User: The target is a Mur ligase C-terminal domain-containing protein from Alphaproteobacteria.

Target sequence: MENYLKNLDKLQGVPGRLEHIGTHSTGAPIVIDYAHTPDALKNILMSLRPHVKGKLVCVFGAGGDRDREKRPFMGKIASGLADLTIVTDDNPRSESPSAIREEIMKGCPSAQNVGGRPEAIRLGLSKLSDGDLLVIAGKGHETGQEIGDATIPFNDAAFVSTQLNDVVGRAP

Starting minibinder: SEELREEILSIFDEMNDISMKQIARNQAVFKAGGPSPEAMKKERELDKEENKLFAELMKALKKAKKELANQ

Folding the sequences together gives this model.
Amino acid sequence: MENYLKNLDKLQGVPGRLEHIGTHSTGAPIVIDYAHTPDALKNILMSLRPHVKGKLVCVFGAGGDRDREKRPFMGKIASGLADLTIVTDDNPRSESPSAIREEIMKGCPSAQNVGGRPEAIRLGLSKLSDGDLLVIAGKGHETGQEIGDATIPFNDAAFVSTQLNDVVGRAP
Amino acid sequence: SEELREEILSIFDEMNDISMKQIARNQAVFKAGGPSPEAMKKERELDKEENKLFAELMKALKKAKKELANQ
Repeated sequence: MENYLKNLDKLQGVPGRLEHIGTHSTGAPIVIDYAHTPDALKNILMSLRPHVKGKLVCVFGAGGDRDREKRPFMGKIASGLADLTIVTDDNPRSESPSAIREEIMKGCPSAQNVGGRPEAIRLGLSKLSDGDLLVIAGKGHETGQEIGDATIPFNDAAFVSTQLNDVVGRAP
Repeated sequence: SEELREEILSIFDEMNDISMKQIARNQAVFKAGGPSPEAMKKERELDKEENKLFAELMKALKKAKKELANQ
């Protein structure tokens, strides 16, 4: 496990590609990846799966105004390879976020359907124990979330960093 | 404007409440061993509330973007 984490550190020379962005208080690593297609998601989960002793927790979503037909396949792949799948928002753009998530959920009906990417990540963090790994897929190092015609500042790694400093209790 | 900023933050707070209700519903479904008709109805109600808030958010963000373009 620890040797695999050192190999992940080597990958951190490519921002947003299986980048180790933090370690939960339980010792579980948190990684991000840009994977936003069925094949890309399968590849990263297959790469991580053998090195995770405990739960592989996957948080992901799909972009709005993009190929809708792949959404259920992404769900199927995630639920087949991860122990806990949390379906949330990516860049909804002009599409209803709940509609996007419902399409994904067709492939993973037992997954956690959570609107709001910050709360989905918090849920994923809350499920970690020693030996687990959290992967947050879809945005990589992106610094914004596209909502309608606007872009809201949001970065997975930055948000995780704030949460790791706040693991005990909630601060407003 | 400060009023618009507070409006946007308030919408995010309400959406956060929806997210937490979604999580609570999901946990109840897991504990019960599957969704009941009541749990499915609750999901649709939360989706409806989320869609309303998302529409409000898009309006407020469009307005904020316009204000930033002006100064």

Advisor: All structures and changes in binding described here are computational predictions, unconfirmed by measurement.

User: What does N26A/F54Y do to the binder?

Advisor: It is predicted to be very harmful. In the starting binder, N26 on helix 1 hydrogen-bonds to target Q112 and the N113 backbone, while F54 on helix 2 rests against target P92, P97 and I147. The mutant has no reliable bound model. Alanine cannot make the asparagine's bonds, a plausible cost, but the pair does not separate the two mutations.

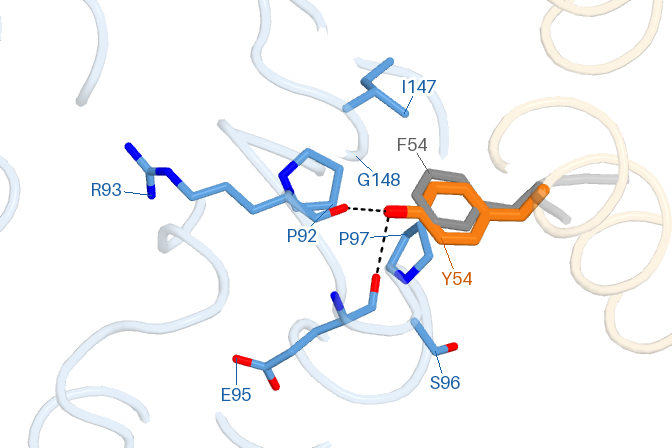
F54Y near target P92, P97 and I147, with the old side chain gray, the new one orange and target residues blue. Dashes in these pictures mark polar contacts in a single prediction; only those that persist from model to model count as bonds in the text.

User: How about Q22F/I23Y?

Advisor: This mutant comes out far behind the start in the prediction. Binder Q22 hydrogen-bonds to the backbone of target G115, and its neighbor I23 fits against target V114 and L123. Where the new rings would sit is uncertain, but phenylalanine cannot supply that bond, and both may be too bulky here.

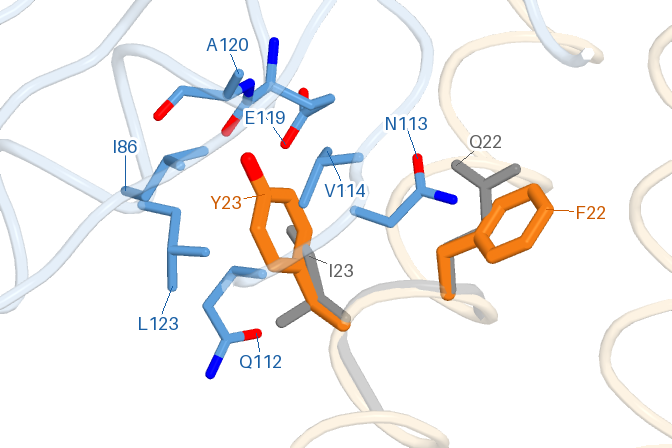
Q22F/I23Y overlaid on the starting pose, near target N113, V114 and L123.

User: And S19E/E43I?

Advisor: A large predicted loss. Binder S19 bonds to the target's G115 backbone and lies against E119, whereas binder E43 only grazes target N113. The mutant cannot be placed with confidence. A glutamate at 19 would bring extra length and negative charge beside target E119, which makes it the likelier culprit.

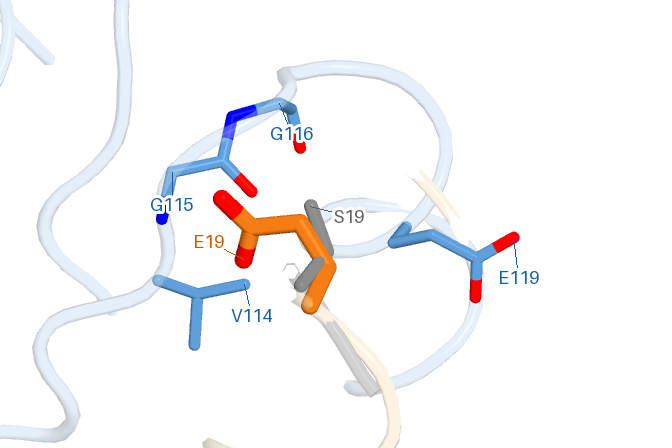
S19E superimposed on the starting pose, beside target G115, G116 and E119.

User: What happens with I23L/F54Y?

Advisor: The pair is predicted to destabilize the complex greatly, leaving no dependable pose. Leucine is as hydrophobic as isoleucine but branches farther from the backbone, so it may fit target V114 and L123 less well. The tyrosine again arrives with a partner, so its own effect cannot be read here.

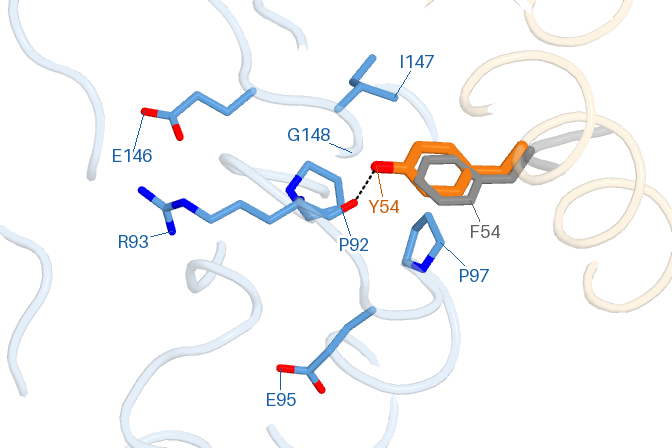
F54Y among target P92, R93, P97 and I147.

User: What about S19Q/Q22T?

Advisor: It is computed to be strongly unfavorable. Both original helix 1 residues hydrogen-bond to the backbone of target G115. The replacements are still polar, but one is longer and the other shorter. With no trustworthy structure to inspect, a reasonable inference is that bonding to this stretch of backbone takes a particular reach.

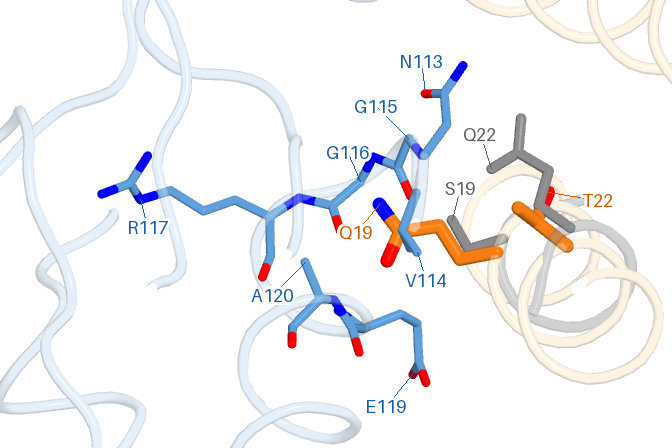
S19Q/Q22T laid over the starting pose, around target V114, G115 and E119.

User: How does M20Y/Q22R compare?

Advisor: It comes out behind the start in the prediction. Binder Y20 lies against target E119, which M20 hardly reaches. Binder R22, however, trades the bond to target G115 for contact with N113 and brings its positive charge near target R101. The lost bond and the repulsion probably outweigh anything the tyrosine adds.

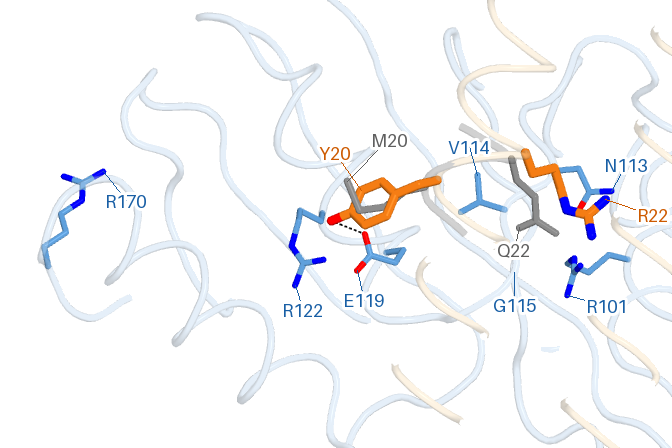
M20Y/Q22R with target R101, N113, G115 and E119.

User: What is the result for N16H/F54D?

Advisor: A large predicted loss, with no convincing bound arrangement. Binder N16 originally contacts target E119, and binder F54 covers the nonpolar patch of target P92, P97 and I147. A small, charged aspartate would cover that patch poorly and be costly to bury, though the histidine may contribute too.

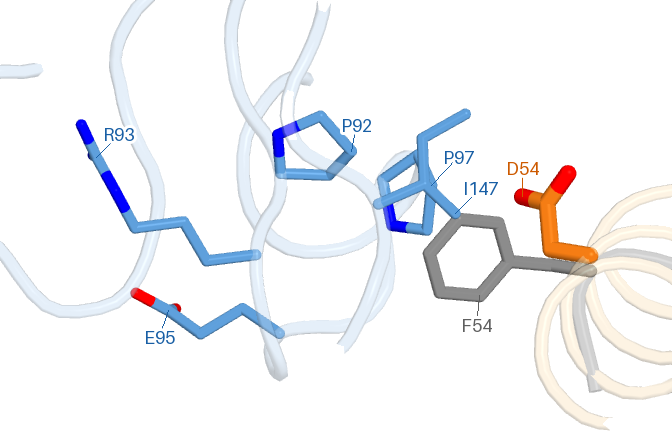
F54D overlaid on the starting pose, facing target P92, P97 and I147.

User: And D47A/F54Y?

Advisor: This one is predicted to be helpful and becomes the current lead. Binder D47 touches target S98 but sits near the like-charged E102; alanine gives up most of that contact and removes the charge. Binder Y54 keeps the ring contacts with target P92, P97 and I147 and adds a hydrogen bond to the R93 backbone. Binder M58 also gains contact with target I147.

Relieved repulsion, the new bond or both could explain the gain. Since tyrosine fits here, N26A and I23L look more responsible for the earlier losses alongside F54Y.

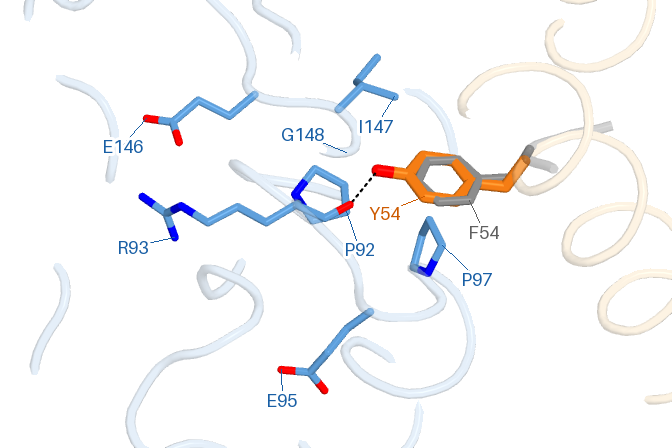
F54Y beside target P92, R93, P97 and I147.

User: What does M58V do on that background?

Advisor: It is predicted to be harmless, with no clear benefit, so the current lead keeps M58. On helix 2, the methionine touches target I147 and G148, while the shorter valine reaches only G148. That extra contact appears dispensable.

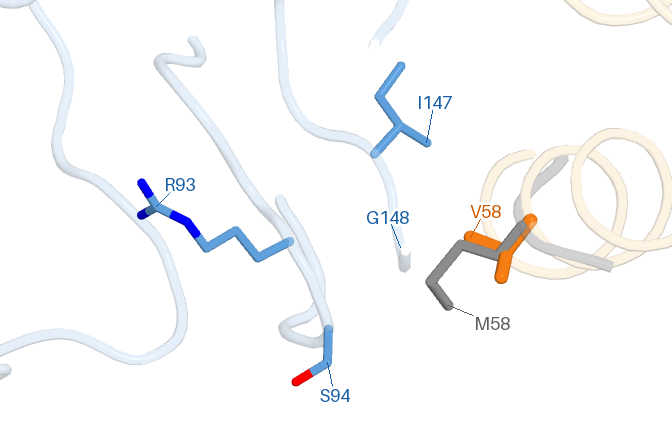
M58V next to target I147 and G148.

User: And L61V?

Advisor: This single mutation is computed to be highly unfavorable. Binder L61 nestles against I147, A150 and I152 on the target's strands. The mutant's placement is unresolved, but valine is a carbon shorter and probably cannot fill this hydrophobic site.

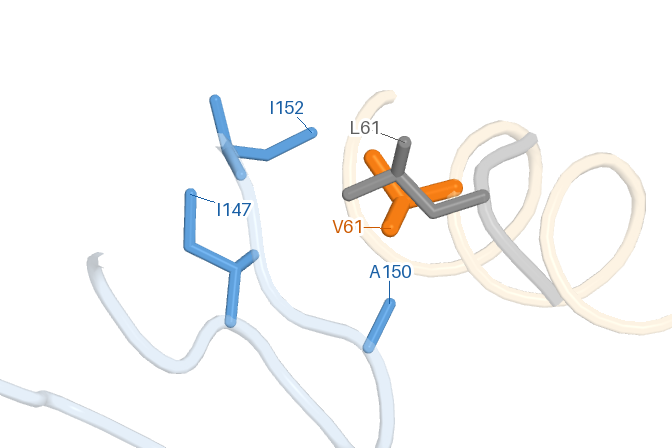
L61V superimposed on the current lead's pose, opposite target I147, A150 and I152.

User: How does F30E/N51D fare?

Advisor: It comes out ahead in the prediction, and both mutations join the current lead. Binder F30 has no consistent target contact, while E30 brushes target Q112. Binder D51 keeps the hydrogen bonds that N51 makes to target S96 and S98. A carboxylate may accept those bonds more strongly, and glutamate may suit the polar rim better, but neither effect is isolated.

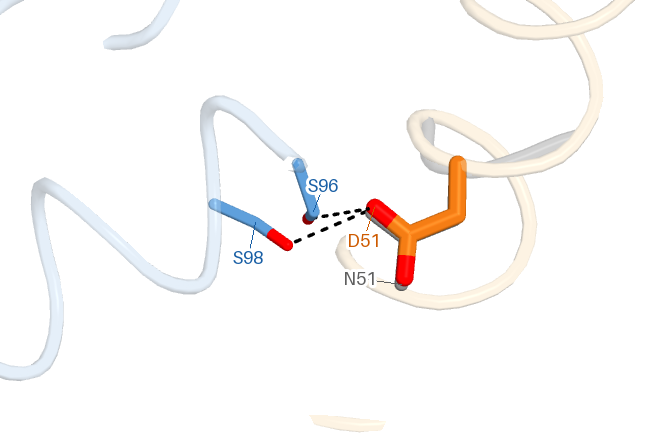
N51D with target S96 and S98.

User: What about S19R/N26A?

Advisor: It is predicted to be very harmful. Binder R19 retains the bond to the target's G115 backbone and lies along G115, G116 and E119. Binder A26 still touches target Q112 but loses the hydrogen bonds to Q112 and N113. Elsewhere, binder M20 and I23 lose contact with target E119 and L123, respectively, although binder E30 gains a salt bridge to target K127. The new contacts apparently cannot make up for a less well anchored helix 1.

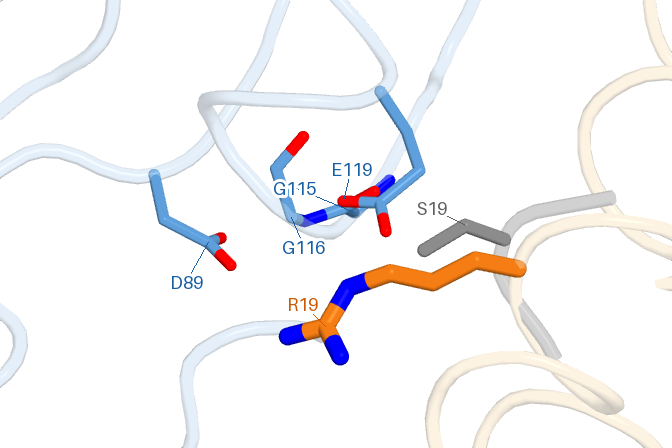
S19R near target G115, G116 and E119.

User: What comes of E50R/D51G?

Advisor: The mutant falls far behind in the prediction and has no credible pose. Binder E50 forms a salt bridge with target R101, despite the nearby acidic D89, and arginine would turn that bridge into repulsion. Glycine at 51 would remove the side-chain bonds to target S96 and S98 and might loosen helix 2. Either could account for the loss.

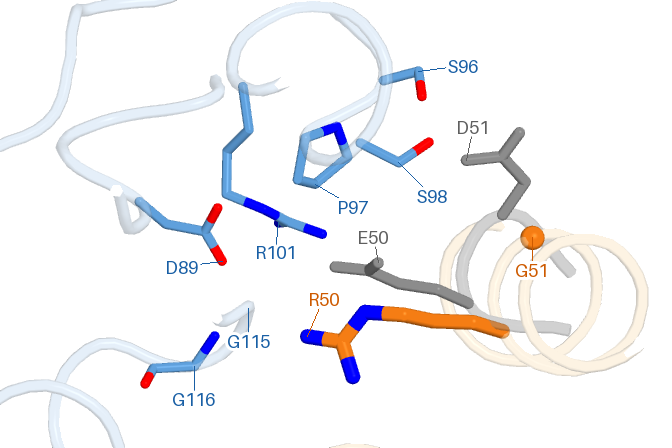
E50R/D51G laid over the current lead's pose, near target D89, S96, S98 and R101.

User: And E30F/E50M?

Advisor: It is predicted to destabilize the complex severely, and its contacts cannot be assigned reliably. E30F restores the starting residue at the rim near target Q112, while E50M removes the charge that pairs with target R101. Earlier designs dock with F30, so the missing salt bridge is the stronger suspect.

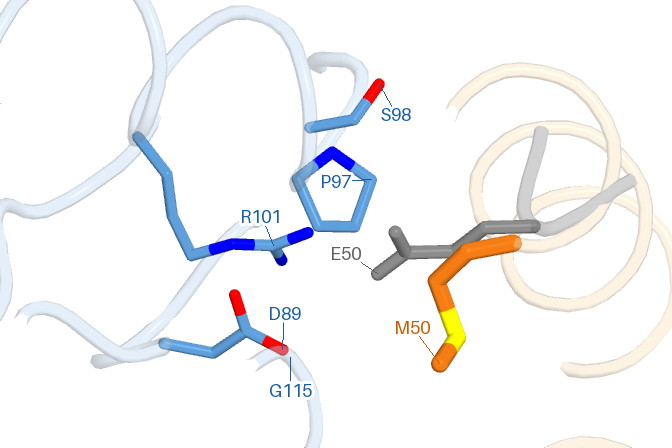
E50M overlaid on the current lead's pose, beside target D89 and R101.

User: What does M58V do now that E30 and D51 are present?

Advisor: Again it is computed to be about neutral, and M58 stays. Valine keeps contact with target G148 and loses I147. This time binder F12 picks up target I147, and binder Y54 bonds to the target's G148 backbone, without any net advantage.

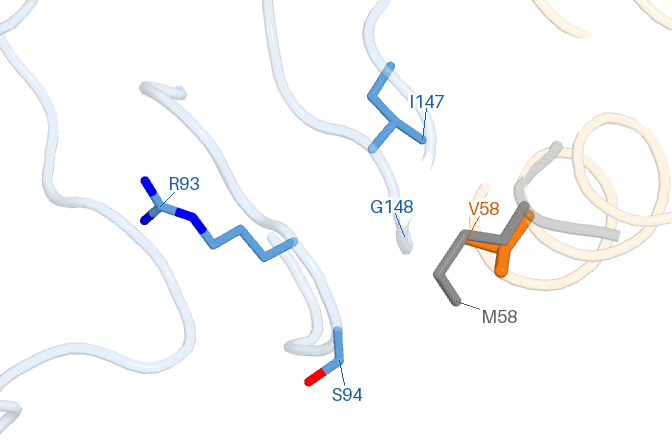
M58V with target R93, S94, I147 and G148.

User: How about F12Q?

Advisor: A predicted gain, carried forward into the current lead. On helix 1, F12 leans on target I152, whereas glutamine scarcely touches it. The contacts do not explain why less packing is favored here.

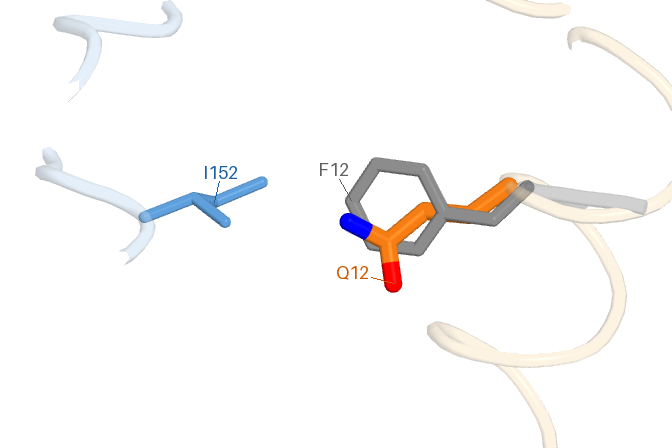
F12Q beside target I152.

User: What happens with L57I/M58L?

Advisor: The pair is computed to be strongly unfavorable. Binder L57 sits against target I147, which I57 hardly reaches. Binder L58 keeps the methionine's contact with target I147 but loses G148. Because position 58 tolerates valine, the altered branching at 57 may matter more, although leucine at 58 could carry its own cost.

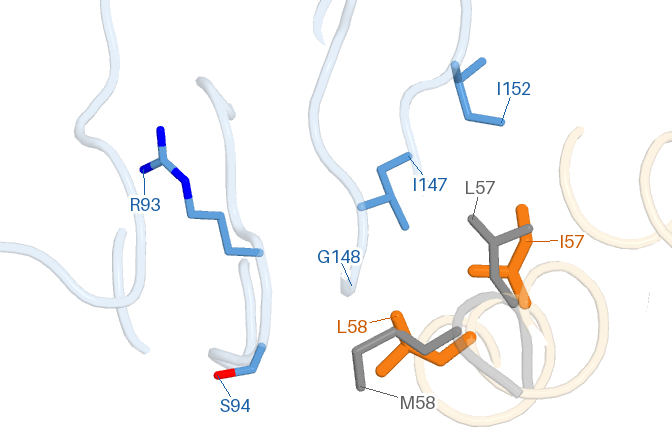
L57I/M58L near target I147, G148 and I152.

User: And Y54I?

Advisor: It comes out far behind in the prediction. Binder Y54 covers target P92, P97 and I147 and bonds to the R93 backbone. The mutant adopts a different pose, with I54 against target R17 instead. This suggests that hydrophobicity alone is insufficient and that the flat ring helps hold the binder at its site.

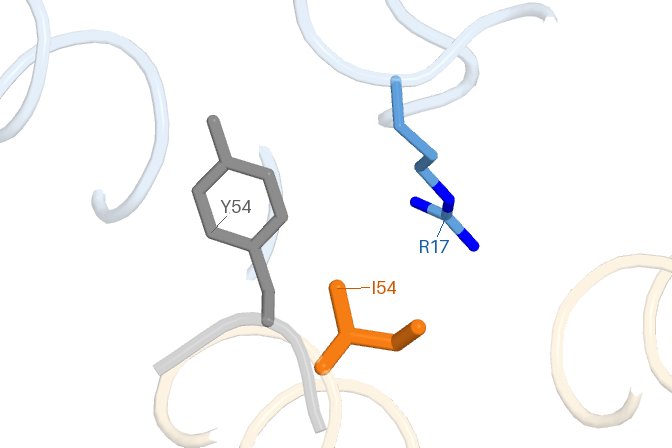
Y54I near target R17, with the previous binder superimposed on the mutant's pose.

User: Which design is best overall, and what does this target want from a binder?

Advisor: The best is F12Q/F30E/D47A/N51D/F54Y, which comes out far ahead of the start in the prediction and has a confidently modelled interface.

Its sequence: SEELREEILSIQDEMNDISMKQIARNQAVEKAGGPSPEAMKKERELAKEEDKLYAELMKALKKAKKELANQ

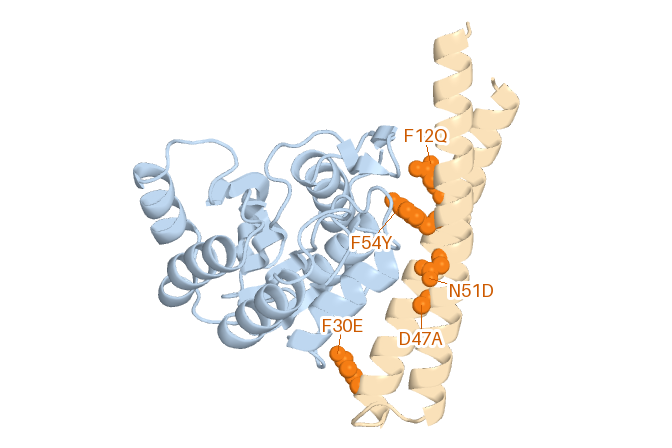
The whole final complex, with the target pale blue, the binder pale orange and side chains that differ from the start as orange spheres.

On helix 1, the predictions favor polar side chains of the right reach: S19 and Q22 for the target's G115 backbone, and N26 for target Q112 and the N113 backbone. Binder I23 supplies a branched hydrophobic contact with target V114 and L123, while binder N16 and M20 lie against target E119. Polar Q12 and E30 suit the edges, with E30 bonding to target Q112 in the final model.

On helix 2, they favor an acidic E50 facing target R101, a hydrogen-bond acceptor such as D51 for target S96 and S98, and an aromatic ring at 54 over target P92, P97 and I147, where tyrosine also reaches the R93 backbone. Leucines at 57 and 61 cover the surface around target I147, while position 58 accepts methionine or valine.

The predictions argue against shortening L61 or removing the ring at 54. With less certainty, because the mutations come in pairs, they also discourage resizing binder residues 19, 22 and 26, swapping leucine and isoleucine at 23 or 57, removing the acid at 50, and placing like charges beside target R101, E102 or E119.